# Mutating a nanobody against a Lactobacillaceae DNA repair protein

The starting design is a 125-residue nanobody that sits across a strand and a helix of its target, a DNA repair protein from Lactobacillaceae. All structures and binding outcomes here are computed predictions, not measurements.

Target sequence: MLHYKDYYGTVNVSEEDNILYGQVIGIKGVLTYEDNTIEGLKQDFRNVVDEYILDCERRNIKPQISEVLKG

Starting design: QVQLQESGGGLVQAGGSLRLSCAASGRTIDDYHVGWFRQAPGKEREFVATIFSRSSGTYYTDSVKGRFTISRDNAKNTVYLQMNSLKPDDTAVYYCAAWPVDYDYEAAGDAPDYWGQGTQVTVSS

Computed backbone of the complex, before any changes:
Amino acid sequence: MLHYKDYYGTVNVSEEDNILYGQVIGIKGVLTYEDNTIEGLKQDFRNVVDEYILDCERRNIKPQISEVLKG
Amino acid sequence: QVQLQESGGGLVQAGGSLRLSCAASGRTIDDYHVGWFRQAPGKEREFVATIFSRSSGTYYTDSVKGRFTISRDNAKNTVYLQMNSLKPDDTAVYYCAAWPVDYDYEAAGDAPDYWGQGTQVTVSS
């Protein structure tokens, strides 16, 4: 599982689409990331988490964090 | 500044599909987060989905997960919301909105959200 700040995310492979993808766990809603390489997926995961936090702060919404049990 | 115009709304039977478009002009959409919101009669405007610009990230509210897909076409400067398995509860005016991603705190004290005019989606049973 990927980990960045207070967030954890899954790693999956789509053989049909030839892409790596995942989603952040332990939050309401669905927050996703994807890339063609494992290094790119890790970077996209970090970028997605950072953009989610900033978006929440801009809209005065408390960012959720991943629940520990979803590790 | 960016200007947004929604299209693709209409009347559809429950279980059906619609594709909404949010066409941008004035600026390229590359530098904006874009989201969809909806407001049903007598209810507050609610968040539906966001697509980020600095990553591949998408974020959906729980009530639409697995049914709606947000996507971006930079060549057409347009963001889409594909709505499948529509329910009567999805009936609302749908608005697209944009936020600058390159938010210079010191230079721009007022980079407000940009909103479209809205497009009506009506789902009959």
């Amino acid at each position: 599982m990927l980990h960045y700040k207070d967030y954890y995310g899954t790693v999956n492979v789509s053989e049909e689409d030839n892409i790596l993808y995942g989603q952040v766990i332990g939050i309401k809603g669905v927050l996703t990331y994807e890339d063609n390489t494992i290094e790119g997926l890790k970077q996209d995961f970090r970028n997605v988490v950072d953009e989610y936090i900033l978006d929440c702060e801009r809209r005065n919404i408390k960012p959720q964090i991943s629940e520990v049990l979803k590790g | 500044q960016v200007q947004l115009q929604e299209s693709g709304g209409g009347l559809v039977q429950a279980g059906g599909s619609l594709r909404l478009s949010c066409a941008a002009s004035g600026r390229t959409i590359d530098d904006y987060h874009v989201g969809w919101f909806r407001q049903a009669p007598g209810k507050e405007r609610e968040f539906v989905a966001t697509i980020f610009s600095r990553s591949s990230g998408t974020y959906y509210t729980d009530s639409v997960k697995g049914r709606f897909t947000i996507s971006r076409d930079n060549a057409k400067n347009t963001v889409y919301l594909q709505m499948n398995s529509l329910k009567p509860d999805d009936t609302a005016v749908y608005y697209c909105a944009a936020w600058p991603v390159d938010y210079d705190y010191e230079a721009a004290g007022d980079a407000p959200d940009y909103w479209g005019q809205g497009t009506q989606v009506t789902v009959s049973s």

Numbering is sequential along each chain, with no antibody scheme. Residues belong to the binder unless marked as the target's.

CDR2 and the adjoining framework lie along the target strand from V30 to E34. CDR2 also meets the target helix between D44 and D55. H33 of CDR1 rests on target E51, while CDR3 reaches target R58 and R59.

## CDR2 between strand and helix

Problem 1. S56 hydrogen-bonds to target D44 and the backbone of target E34. Can you tell whether S56G affects binding?

Solution. It seems to: predicted binding weakens, and the starting design stays. The variant cannot be placed reliably, so its contacts are unknown. Glycine removes the hydroxyl and loosens the loop, and either could be costly.

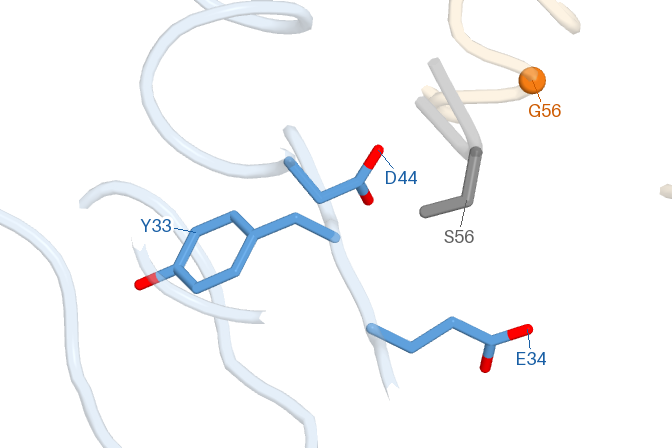
S56G near target Y33, E34 and D44, with the old side chain in gray, the new in orange and target residues in blue. Each close-up shows one of several predicted models, with close polar atoms joined by dashes; the discussion ignores those that don't recur across predictions.

Problem 2. S55 touches target N47 and V48 and hydrogen-bonds to target E51, while Y103 leans on target R58. Does combining S55V with Y103E leave binding unchanged?

Solution. No, predicted binding goes down, and both mutations are dropped. No dependable pose emerges. Valine lacks serine's hydroxyl and glutamate lacks a ring to lay against arginine, but this step cannot separate the two losses.

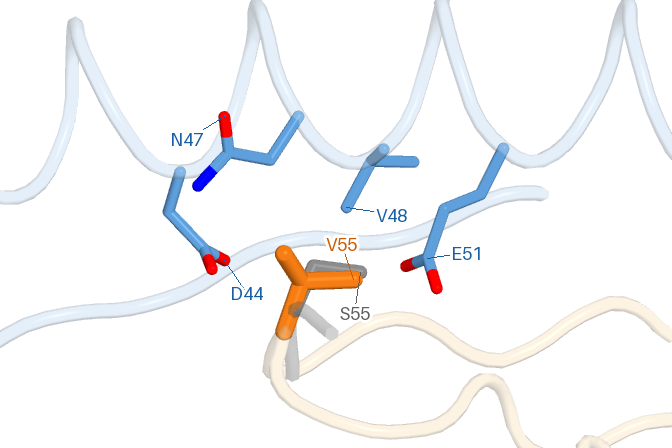
S55V, overlaid on the earlier design's pose, with target D44, N47, V48 and E51.

Problem 3. Y59 lies against target G29, V30, L31 and Y52, and hydrogen-bonds to target Q64 and the backbone of target K28. How would Y59N change engagement with the target?

Solution. It weakens the modelled engagement and is not kept. Its new contacts are uncertain, but asparagine is probably too short and polar to cover this patch and reach both hydrogen-bond partners.

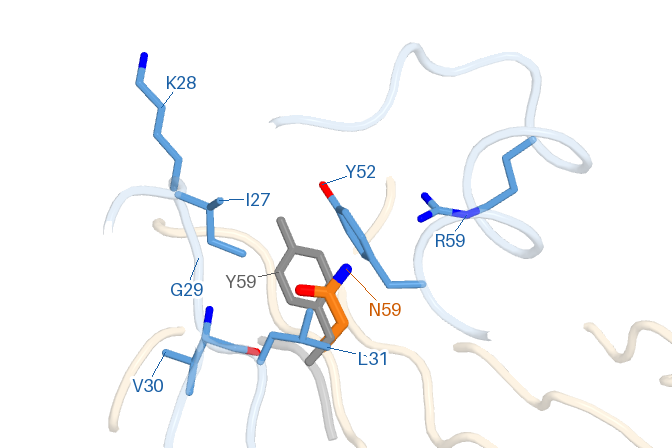
Y59N beside target I27 to L31, Y52 and R59.

Problem 4. Imagine a version that differs from the best design so far only by Y59R and V101A. It replaces that same tyrosine and a CDR3 valine that just grazes target E51 and R58. How would its affinity compare?

Solution. Predicted affinity is much lower, so the pair is discarded. The model settles on no clear placement. Arginine has length but no aromatic ring, which may explain the loss, although V101A could contribute.

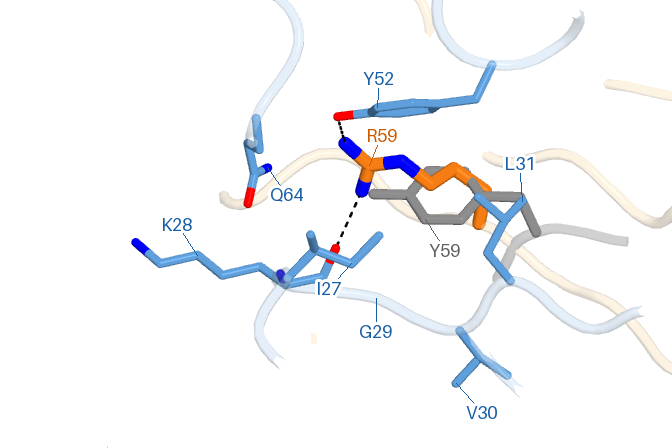
Y59R beside target I27 to L31, Y52 and Q64.

Problem 5. G57 makes only glancing contact with target T32 and V48. Does G57D affect binding?

Solution. Apparently so: predicted binding weakens sharply, and glycine stays. There is no trustworthy pose to inspect. Aspartate may crowd a tight space near the target's acidic residues, or the loop may need a backbone shape that glycine adopts easily.

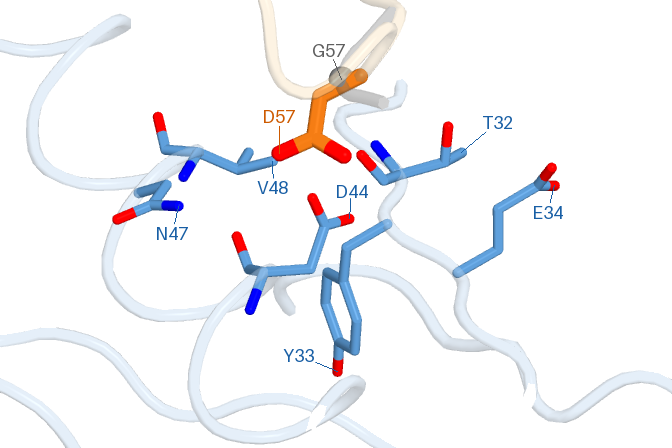
G57D, overlaid on the earlier design's pose, with target T32 to E34, D44, N47 and V48.

Problem 6. F52 nestles among target L31, E51, Y52 and D55. Does F52I leave binding unchanged?

Solution. No, computed binding falls steeply, and the mutation is rejected. Its contacts cannot be assigned with confidence. Isoleucine is also hydrophobic, so the site probably needs the reach and flat shape of a ring.

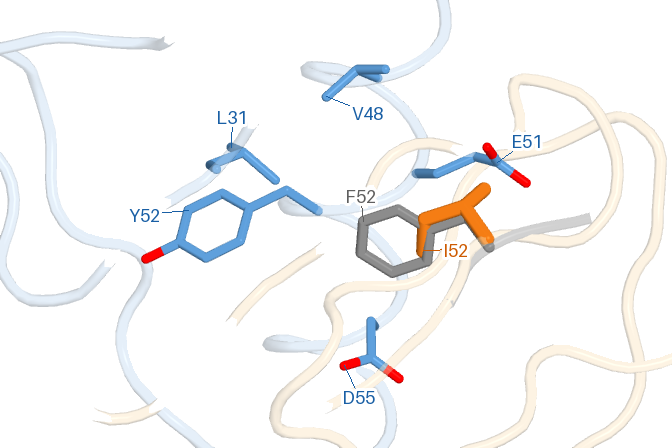
F52I, overlaid on the earlier design's pose, with target L31, V48, E51, Y52 and D55.

Problem 7. F52Y adds a hydroxyl to that ring between target L31 and the helix. How would it change engagement?

Solution. It greatly strengthens predicted engagement, giving a new best design so far. Binder Y52 rests against target E51 and D55 and hydrogen-bonds to the latter. Y105 also replaces Y103 against target R58. Tyrosine likely suits this partly polar site because it keeps the ring while offering a donor to a nearby carboxylate.

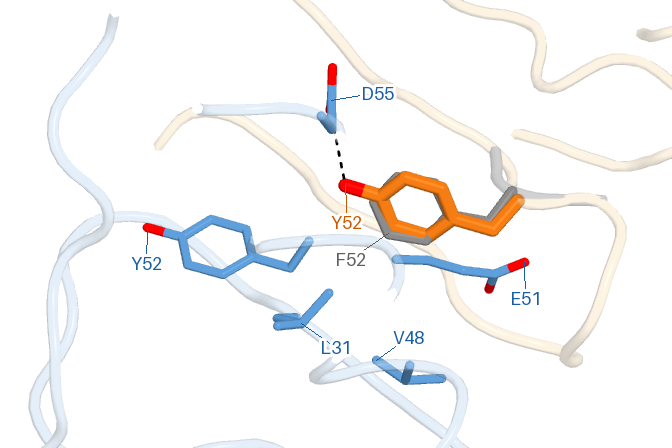
F52Y among target L31, V48, E51, Y52 and D55.

## The strand edge and the charged end of the helix

Problem 8. T58 pairs backbone to backbone with target T32 and also hydrogen-bonds to it through its side chain. P112 in CDR3 has no steady contact. Imagine adding only T58K and P112I to the best design so far. How would affinity compare?

Solution. Predicted affinity is higher, and both mutations carry forward. K58 keeps the backbone pairing, while I112 touches target R58 and hydrogen-bonds to it through the binder's backbone. Y105 leaves that arginine, and Y103 meets target E57. The new CDR3 contact may help, as may lysine's charge near an acidic target, but neither mutation is tested alone.

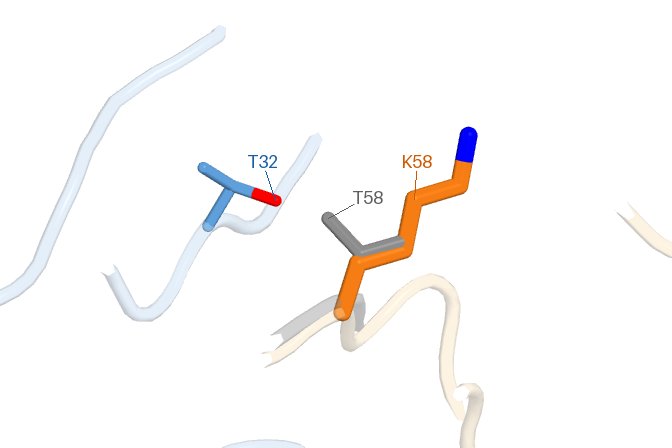
T58K beside target T32.

Problem 9. K58 holds the backbone of target T32, and W99 lies against target R58 and R59. Can you tell whether K58T with W99R affects binding?

Solution. It seems to: modelled binding becomes far weaker, and neither is adopted. T58 regains its side-chain hydrogen bond. R99 forms a salt bridge with target D55 but sits close to the positive charge of target R59 and no longer covers target R58. Repulsion and the missing ring plausibly outweigh the salt bridge, though the reversion may share the blame.

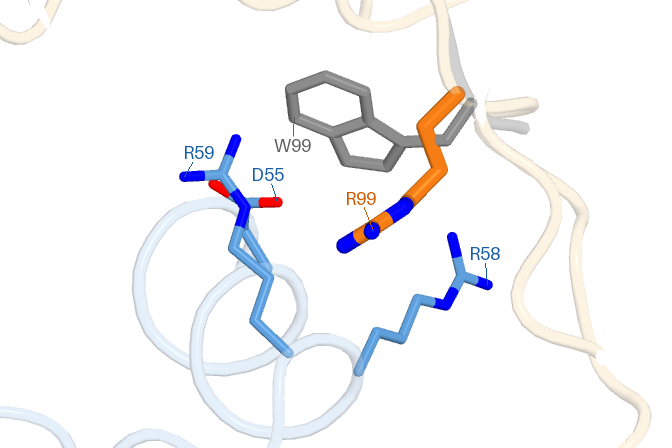
W99R with target D55, R58 and R59.

Problem 10. H33 now hydrogen-bonds to target E51 and touches target D55. Does H33F leave binding unchanged?

Solution. No, predicted binding goes up, and H33F joins the best design so far. F33 spreads over target E51, L54 and D55. Binder Y52 trades its contacts with target D55, including the hydrogen bond, for target L31. W99 gains target D55, and the P100 backbone bonds to target R58. Broader nonpolar coverage of the helix appears to be worth more than the hydrogen bonds surrendered.

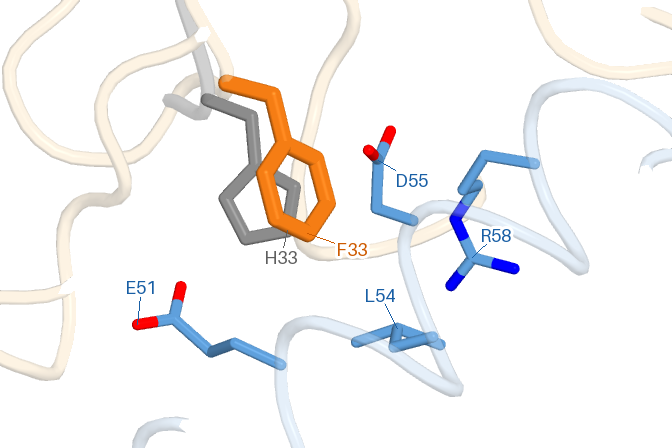
H33F with target E51, L54, D55 and R58.

## The CDR2 hydrogen bonds and rings

Problem 11. The S53 backbone bonds to target E51, and Y59 still covers the target patch around V30 and L31. How would S53Q with Y59D change engagement?

Solution. Engagement is predicted to weaken, so both are set aside. Q53 preserves the backbone bond. D59 retains only target L31 from the tyrosine's contacts and brings a negative charge close to target D55. That makes Y59D the likelier cause, without clearing S53Q.

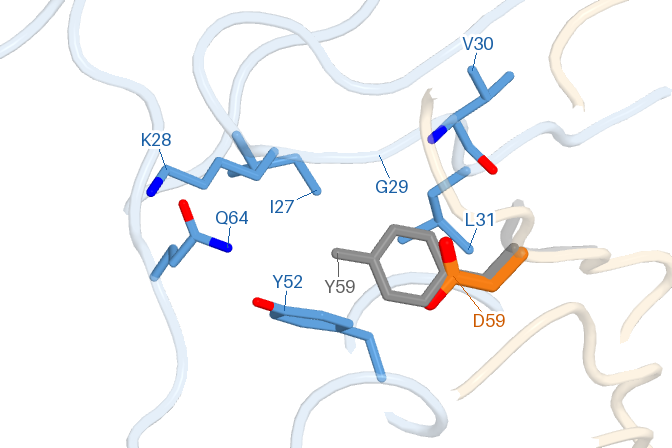
Y59D beside target I27 to L31, Y52 and Q64.

Problem 12. Imagine changing only S56T, at the serine that hydrogen-bonds to target E34 and D44. How would affinity compare with the best design so far?

Solution. Expected affinity is about the same, and serine stays. T56 keeps the hydrogen bonds and adds packing against both partners. Taken with S56G, this suggests that the hydroxyl matters and an extra methyl adds little.

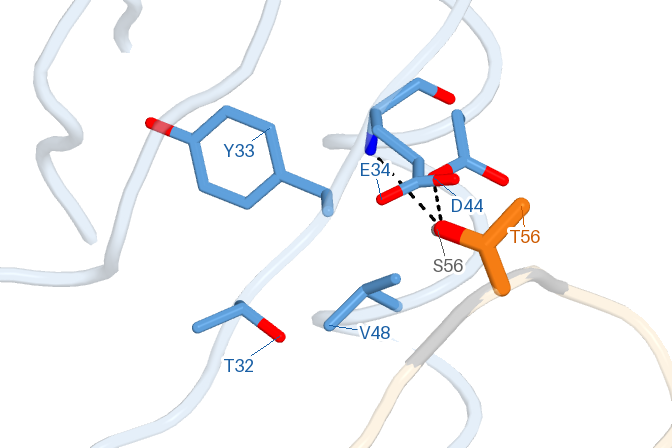
S56T with target T32 to E34, D44 and V48.

Problem 13. Binder Y52 contacts target L31, E51 and Y52, while K58 bonds through its backbone to target T32. Do Y52L and K58W together affect binding?

Solution. They seem to: predicted binding weakens greatly, and neither is kept. The variant has no reliable pose. Losing the ring at position 52 echoes F52I, although a bulky tryptophan could also disturb the strand pairing.

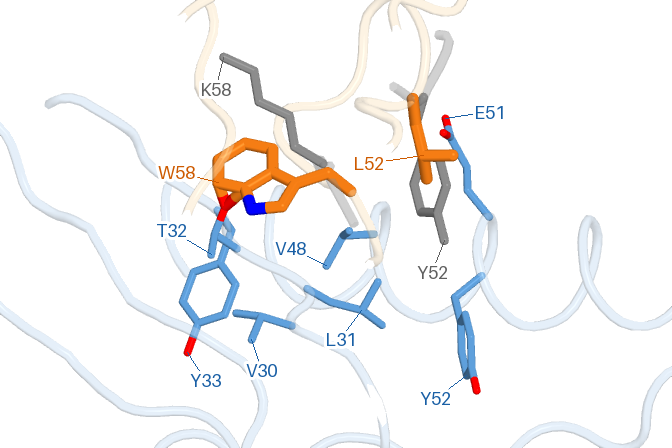
Y52L and K58W with target V30 to Y33, V48, E51 and Y52.

Problem 14. Y59 spans the target from K28 and L31 across to Y52 and Q64, and the P100 backbone bonds to target R58. Does Y59V with P100Y leave binding unchanged?

Solution. No, computed binding drops heavily, and the pair is abandoned. V59 only brushes target V30 and L31, whereas Y100 keeps the backbone bond. V101 gains target L54 and D55 as F33 loses the leucine. Valine probably leaves the tyrosine's site underfilled, though replacing proline may also reshape CDR3.

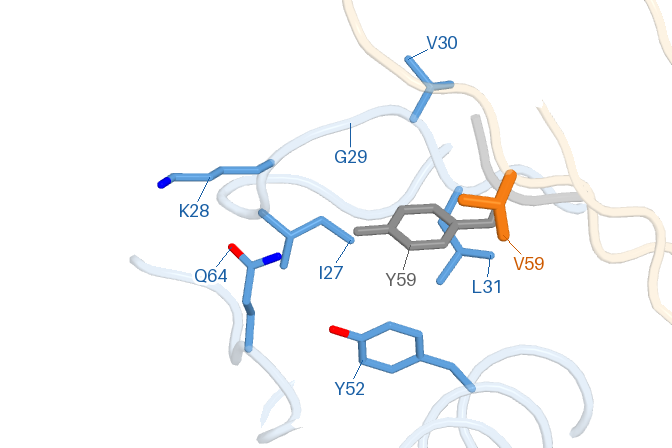
Y59V beside target I27 to L31, Y52 and Q64.

## The helix face around target E51

Problem 15. S55 touches target N47 and V48 and bonds to target E51 through both backbone and side chain. How would S55P change engagement?

Solution. It severely weakens predicted engagement, so serine remains. P55 touches target D44 and N47 but makes neither bond to target E51, and S56 loses its backbone bond to target D44. Proline has no amide hydrogen or hydroxyl to donate, which likely explains its poor fit among these carboxylates.

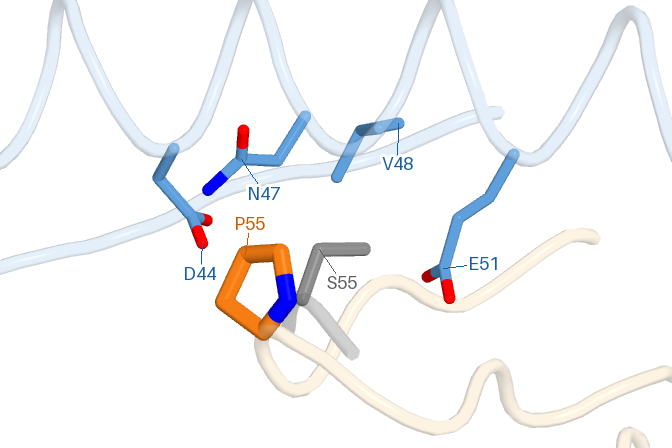
S55P with target D44, N47, V48 and E51.

Problem 16. F33 covers target E51, L54 and D55. Imagine a version differing from the best design so far only by F33L. How would its affinity compare?

Solution. Predicted affinity is comparable, and phenylalanine is retained. L33 contacts target E51, D55 and R58. Binder Y52 takes over from W99 in bonding to target D55, and framework F37 and F47 reach target R59. A sizeable hydrophobic side chain seems sufficient here, with or without a ring.

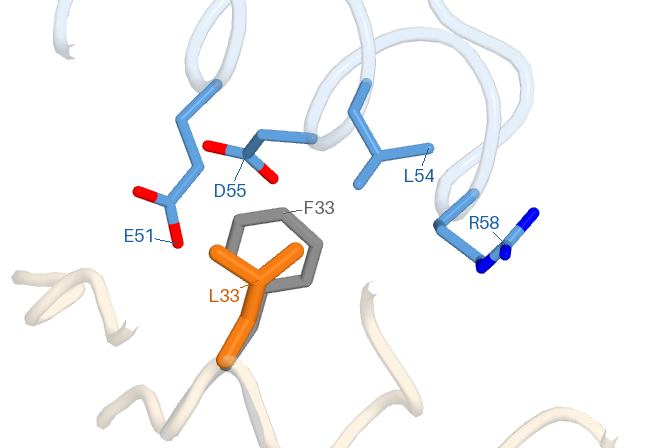
F33L with target E51, L54, D55 and R58.

## The whole interface

The best design overall carries H33F, F52Y, T58K and P112I. It has a confidently modelled interface and is predicted to bind far better than the start.

Final design: QVQLQESGGGLVQAGGSLRLSCAASGRTIDDYFVGWFRQAPGKEREFVATIYSRSSGKYYTDSVKGRFTISRDNAKNTVYLQMNSLKPDDTAVYYCAAWPVDYDYEAAGDAIDYWGQGTQVTVSS

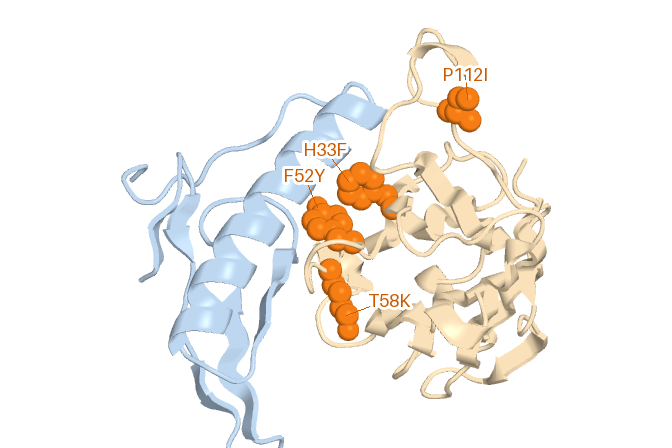
The final complex, with the target pale blue, the binder pale orange and side chains that differ from the start as orange spheres.

The predictions favor a binder anchored by CDR2, with the backbones of positions 58 and 60 paired to target T32 and V30. They favor tyrosine at 52, between strand and helix, and at 59, where it combines broad packing with hydrogen bonds. Facing target E51 and D44, they favor small donors, serine at 55 and serine or threonine at 56, followed by glycine at 57.

Along the helix, they favor phenylalanine or leucine at 33 and probably tryptophan at 99, against target R58 and R59. K58 and I112 are supported only as a pair, and the final contacts, which do not include I112, leave their benefit unexplained.

The predictions argue against aliphatic residues at 52, replacing Y59, proline at 55, glycine at 56 and aspartate at 57. More tentatively, they discourage placing a like charge beside target D55 or R59.